Side-chain swaps in a nanobody directed at a Nitrospina Rieske protein

The target was a Rieske domain-containing protein from Nitrospina sp., and the binder was a 118-residue nanobody. All structures were modeled, and every effect on binding is an estimate that has not been tested by experiment.

Target sequence: MPEHIVGKTSDIDEGTGKTFTIEGQTIAVFNKSGEIFAIEDTCKHKGGSLGEGELDGDTITCPLHGWQYNITNGECLMNPQVKIKNFPVKVENGEISVEV

Starting nanobody: EVQLVESGGGLVQAGGSLRLSCAASGSTGIRLIQRWYRQAPGKQRELVASIFRTGKIDYVDSVKGRFTISRDNAENTLYLQMNSLKPEDTAVYYCWDVVLTPLNEDYWGQGTQVTVSS

Numbering is sequential along each chain and follows no antibody scheme. The target site included strand residues E54, D56 and G66 and loop residues G53, P63, H65 and M78. In the starting design, the binder's CDR1 lay against target P63 and G66, CDR2 against G53, E54, D56 and P63, and CDR3 against H65, G66 and M78. Each round modified the running best, initially this design.

In round 1, I33T/T54H was predicted to underperform the running best. Binder I33 in CDR1 had packed on target P63, and T54 in CDR2 had hydrogen-bonded to target E54 and touched D56. The variant could not be placed reliably, so the cost could not be assigned to either swap.

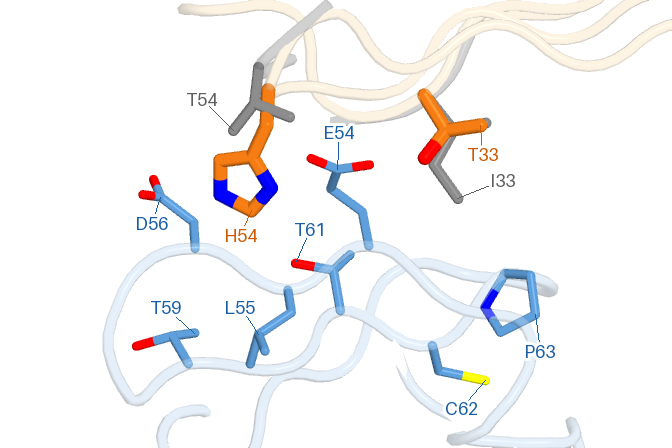
I33T/T54H overlaid on the earlier pose near target E54, D56 and P63, with old side chains gray, new ones orange and target residues blue. Throughout, dashed lines are the polar contacts of just the one model drawn; only those that persist from model to model count as bonds in the text.

In round 2, T54L/L100P strengthened the modeled interaction. Binder L54 still packed on target E54 and D56, now hydrogen-bonding to E54 through its backbone, while P100 in CDR3 only grazed target M78. Binder L32 and I33 reached target Q68 and T61, and R35 gained a hydrogen bond to the target L64 backbone, although K56 lost one to target G53. The loops may have settled more favorably, but neither swap was isolated. Both were carried forward.

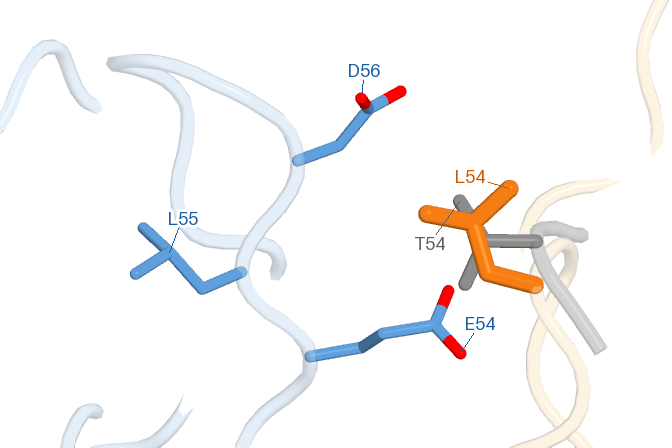
T54L beside target E54, L55 and D56.

For I33M/V98N in round 3, predicted affinity declined. Binder M33 kept target P63 and traded T61 for H65. In CDR3, N98 only brushed the target H65 that valine had packed against, and binder W96 lost its contact there. Poorer nonpolar cover of this histidine may have contributed.

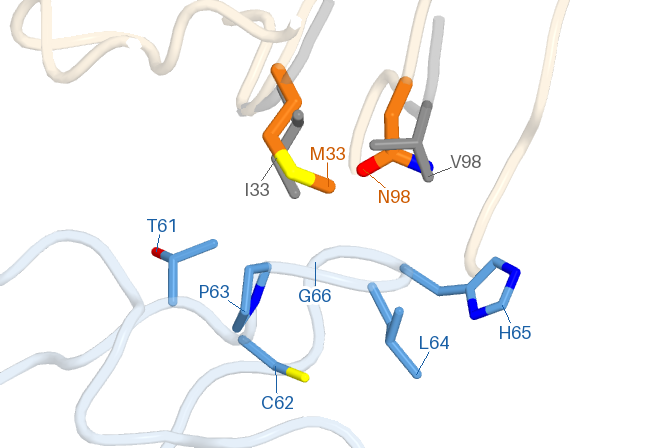
I33M/V98N near target P63, H65 and G66.

Modeling suggested that with I33Y/F52G, in round 4, the binder lost much of its affinity. No reliable pose emerged. Binder F52 in CDR2 had spanned target G53, E54, T61 and P63, a surface glycine cannot cover, while tyrosine may have crowded the adjoining space.

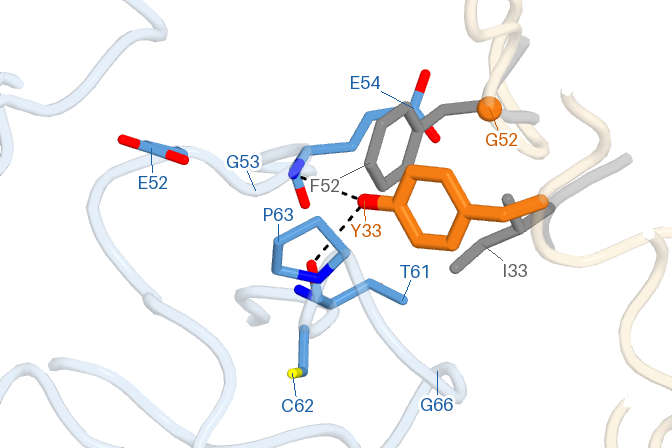
I33Y/F52G near target E54, T61 and P63.

In round 5, L32R/V98R sent predicted binding sharply downward. Binder L32 had rested on target G66 and Q68, and V98 on target H65. Long, charged arginines plausibly suited these nonpolar contacts poorly, but the variant's placement was too uncertain to tell.

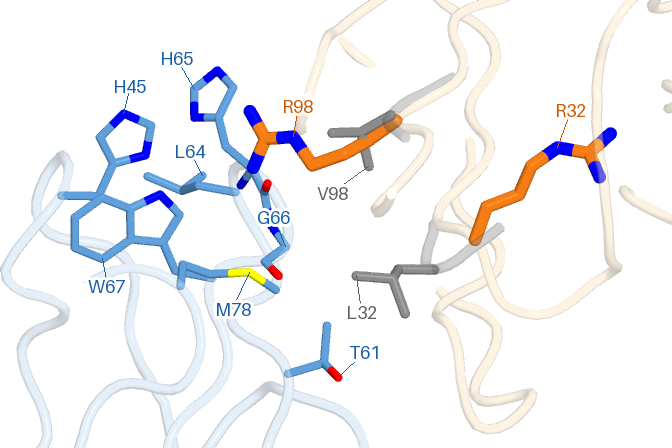
L32R/V98R overlaid on the earlier pose near target H65, G66 and W67.

The round 6 variant, L32R/I33W, was a much weaker binder in the model, again without a dependable pose. Besides repeating the arginine, it put a bulky indole where binder I33 had fitted against target T61 and P63. Either change could have disrupted CDR1 packing.

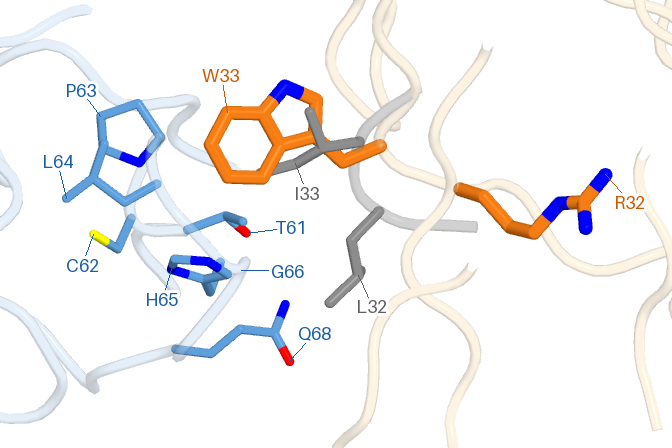
L32R/I33W overlaid on the earlier pose near target P63, G66 and Q68.

In round 7, F52L/N104G was computed to fall short of the running best, and its pose was uncertain. Leucine offered less flat surface than the binder's F52 ring. Glycine removed the N104 side chain in CDR3, where the binder had hydrogen-bonded to the target H65 and G66 backbone and packed on W67 and M78.

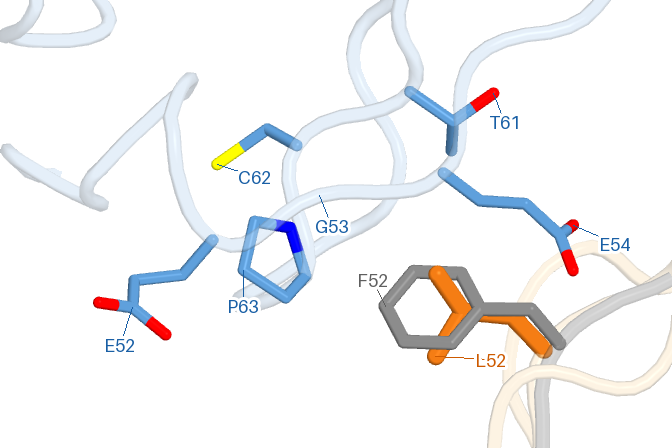
F52L near target E54, T61 and P63.

With T28D/R53S in round 8, the predicted interaction weakened. Binder position 28 in CDR1 made no stable contact before or after. In CDR2, S53 added a hydrogen bond to target E54 but gave up arginine's salt bridge to target D56, and binder L32 left target Q68. The lost charge pair was the likeliest cause.

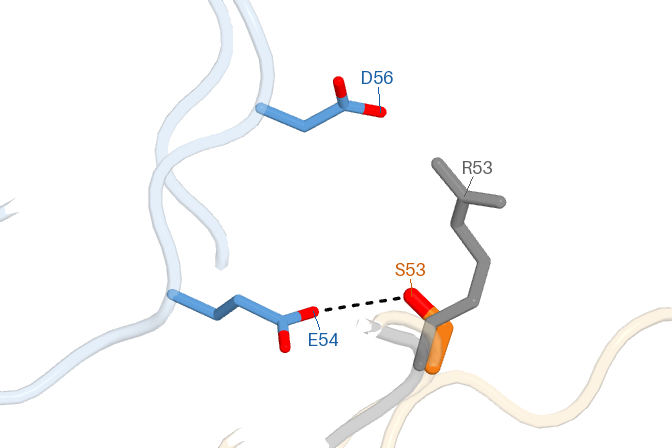
R53S beside target E54 and D56.

For G29F in round 9, predicted affinity held about steady. Neither glycine nor phenylalanine at this CDR1 position made lasting contact with the target, so the ring apparently had nothing to pack against. The swap was not kept.

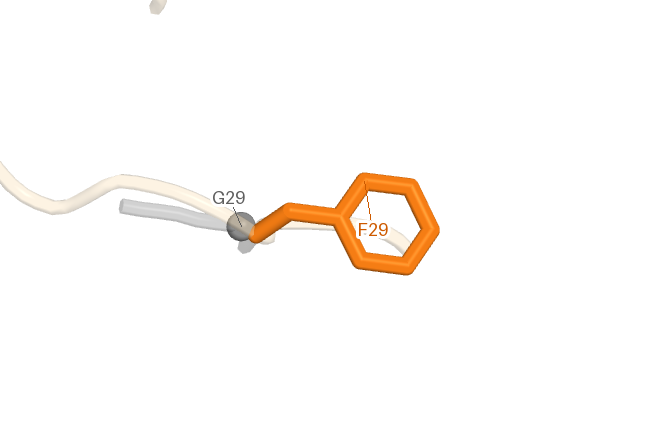
G29F, with no target residue close enough to be drawn.

Modeling of I33T/D106P in round 10 indicated a large loss of affinity and yielded no trustworthy pose. Threonine reduced the nonpolar surface offered to target T61 and P63. Binder D106 had only skimmed target H65, but a proline there could have distorted CDR3.

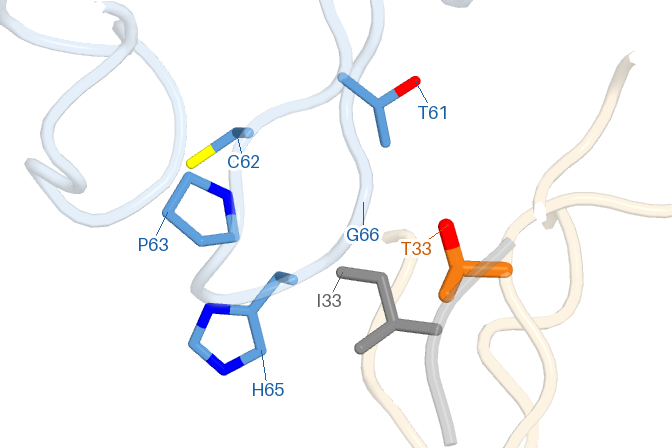
I33T near target T61, P63 and H65.

In round 11, I33L/D106E moved predicted binding upward. Binder L33 kept target P63 and exchanged T61 for H65, while E106, one carbon longer than aspartate, packed on and hydrogen-bonded to H65. Binder P100 settled onto target G66 and M78, and the T101 backbone bonded to target W67. In return, binder L32 lost target G66, V98 lost H65, and N104 lost its bond to the H65 backbone. Methionine at 33 had made the same exchange in round 3, so glutamate's reach may have mattered, although it was never tested alone. Both swaps were kept.

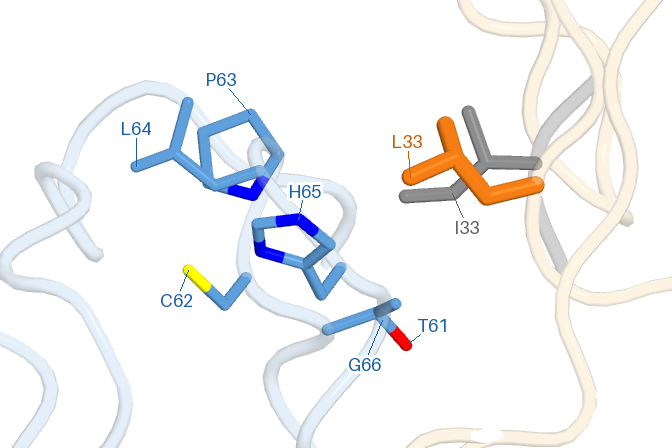
I33L near target P63, H65 and G66.

The round 12 variant, P100A, was a weaker predicted binder than the running best. Alanine retained neither of proline's contacts with target G66 and M78. Binder L33 also lost target H65, T101 lost its bond to W67, and N104 shifted from target H45 to M78. Proline appeared both to pack and to hold CDR3 in shape.

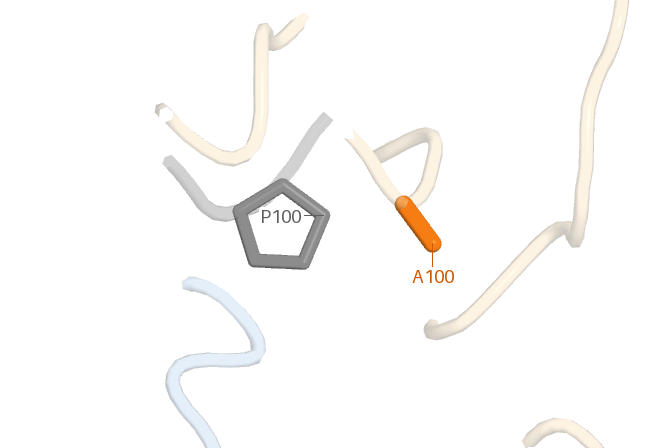
P100A, with the old binder overlaid on the new pose and no target residue close enough to be drawn.

In round 13, P100S underperformed the running best in the model. Serine likewise made no stable contact, and the same neighboring interactions disappeared, even though binder N104 gained a hydrogen bond to the target G66 backbone. The shared pattern pointed to the missing proline ring as the cause.

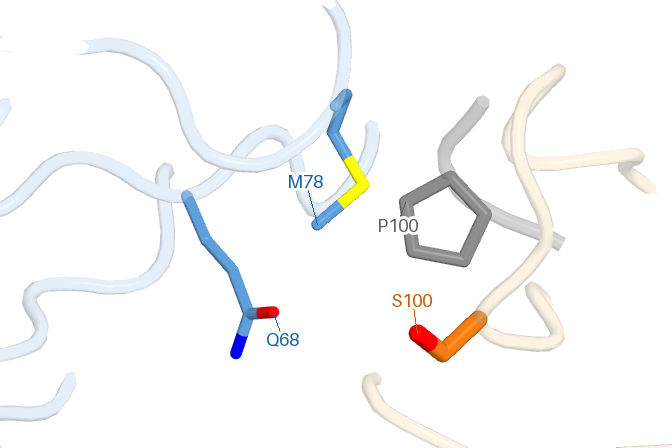
P100S near target Q68 and M78, with the old binder overlaid on the new pose.

With R53E/K56R in round 14, the computed interaction was greatly weakened, and no pose was credible. Glutamate replaced the binder's salt bridge to target D56 with a probable repulsion. Arginine may also have disturbed the fit of binder K56, which had bonded to the target E52 backbone and lain along G53 and E54.

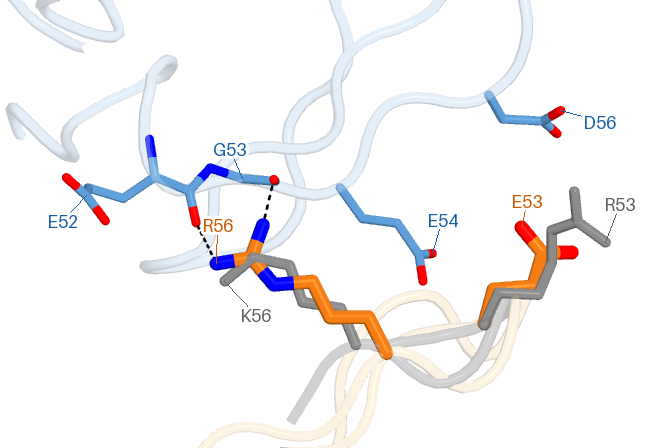
R53E/K56R near target E52, E54 and D56.

For L33Y/F52L in round 15, predicted affinity fell steeply, leaving the pose unresolved. Binder L33 and F52 had both packed on target P63. Moving the aromatic ring from position 52 to 33 apparently did not reproduce that fit.

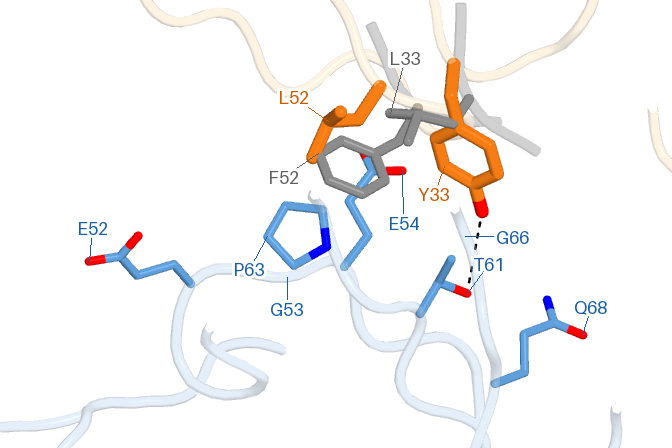
L33Y/F52L near target E54, T61 and P63.

Modeling suggested that F52V/P100T, in round 16, cost the binder a great deal of affinity. The variant had no reliable placement. Valine was probably too short to span target G53, E54, T61 and P63, and threonine removed the proline that had met target G66 and M78.

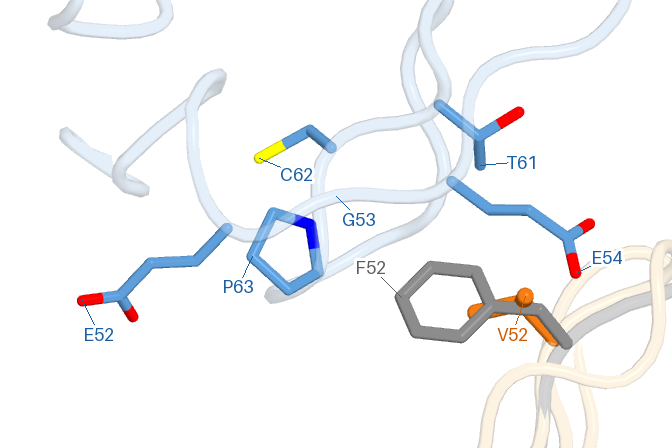
F52V overlaid on the earlier pose near target E54, T61 and P63.

In round 17, R35K sent predicted binding sharply upward. Lysine at this CDR1 position kept both hydrogen bonds to the target P63 and L64 backbone but dropped arginine's packing on L64, and binder V98 regained target H65. A compact amine may have fitted the backbone carbonyls better than a broad guanidinium, although the contacts did not explain the size of the gain. The swap was carried forward.

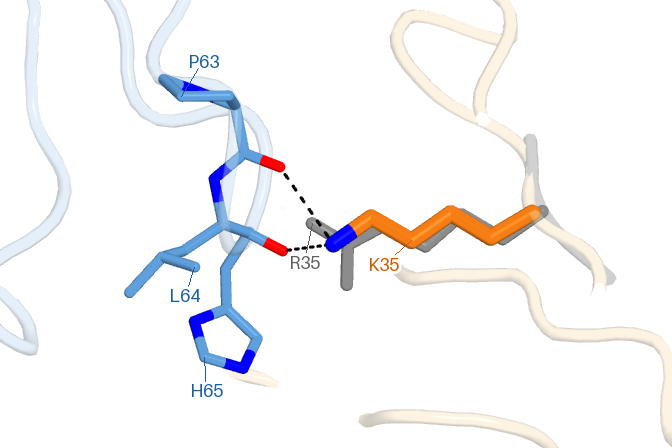
R35K beside target P63, L64 and H65.

The round 18 variant, F52D/W96S, was a far weaker predicted binder and lacked a convincing pose. It removed two of the binder's aromatic contacts, F52 around target P63 and W96 on target H65. The aspartate may also have been repelled by target E54.

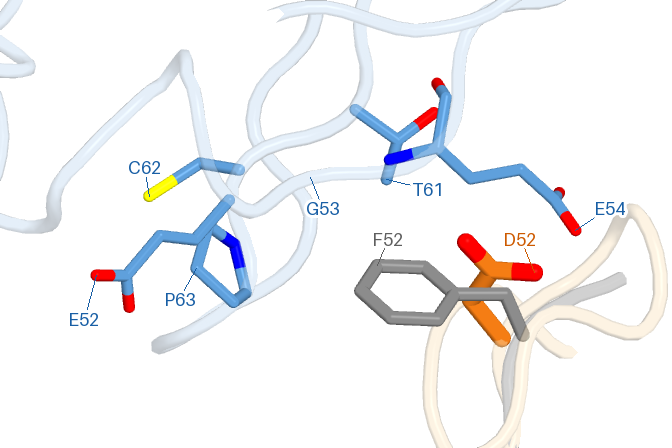
F52D overlaid on the earlier pose near target E54, T61 and P63.

In round 19, F52H/L54I was predicted to underperform the running best by a wide margin. Binder H52 touched the same target residues as phenylalanine, and I54 kept leucine's contacts with target E54 and D56. The contacts therefore did not explain the loss, though the more polar ring or isoleucine's different branching may have contributed.

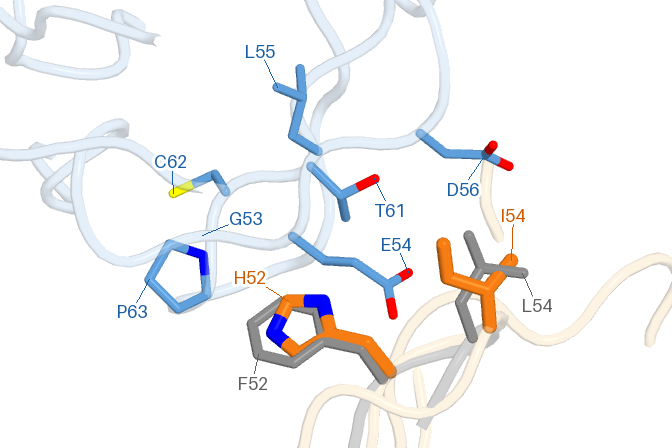
F52H/L54I near target E54, D56, T61 and P63.

The best design overall came from round 17 and carried I33L/R35K/T54L/L100P/D106E. It had a confidently modeled interface and was predicted to bind far better than the starting nanobody.

Final nanobody: EVQLVESGGGLVQAGGSLRLSCAASGSTGIRLLQKWYRQAPGKQRELVASIFRLGKIDYVDSVKGRFTISRDNAENTLYLQMNSLKPEDTAVYYCWDVVPTPLNEEYWGQGTQVTVSS

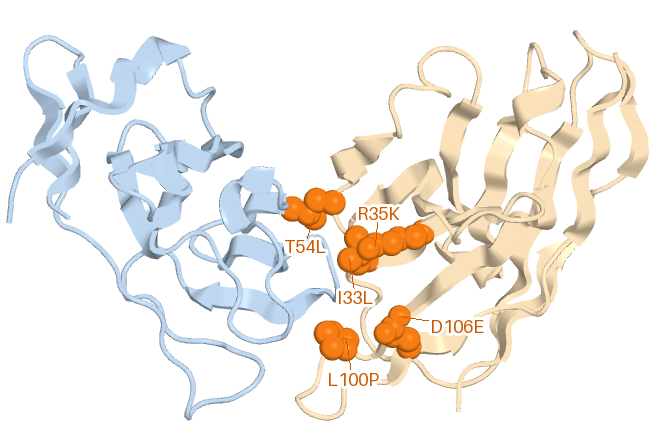
The final complex, with the target pale blue, the binder pale orange and the side chains that differ from the start as orange spheres.

Overall, the predictions favored nonpolar cover of target P63 and H65, flanked by well-placed charges. Around P63, they favored binder F52 and a medium-sized aliphatic residue at 33, with lysine at 35 bonding to the target P63 and L64 backbone. Along the acidic target stretch from E52 to D56, they favored binder R53 for its salt bridge to D56, alongside L54 and K56. Target H65 was covered by binder L33, W96, V98 and E106, although the glutamate's hydrogen bond was absent from the final model. Proline at binder position 100 suited target M78, while binder L32 and N104 rested on target Q68 and H45.

The predictions disfavored every variant that replaced binder F52 or R53, put an aromatic residue or threonine at 33, or placed arginine at 32 or a polar residue at 98. Those swaps all came in pairs, so their individual costs remained uncertain. The single swaps gave the clearest modeled preferences: lysine over arginine at 35, proline over alanine or serine at 100, and no benefit from phenylalanine at 29.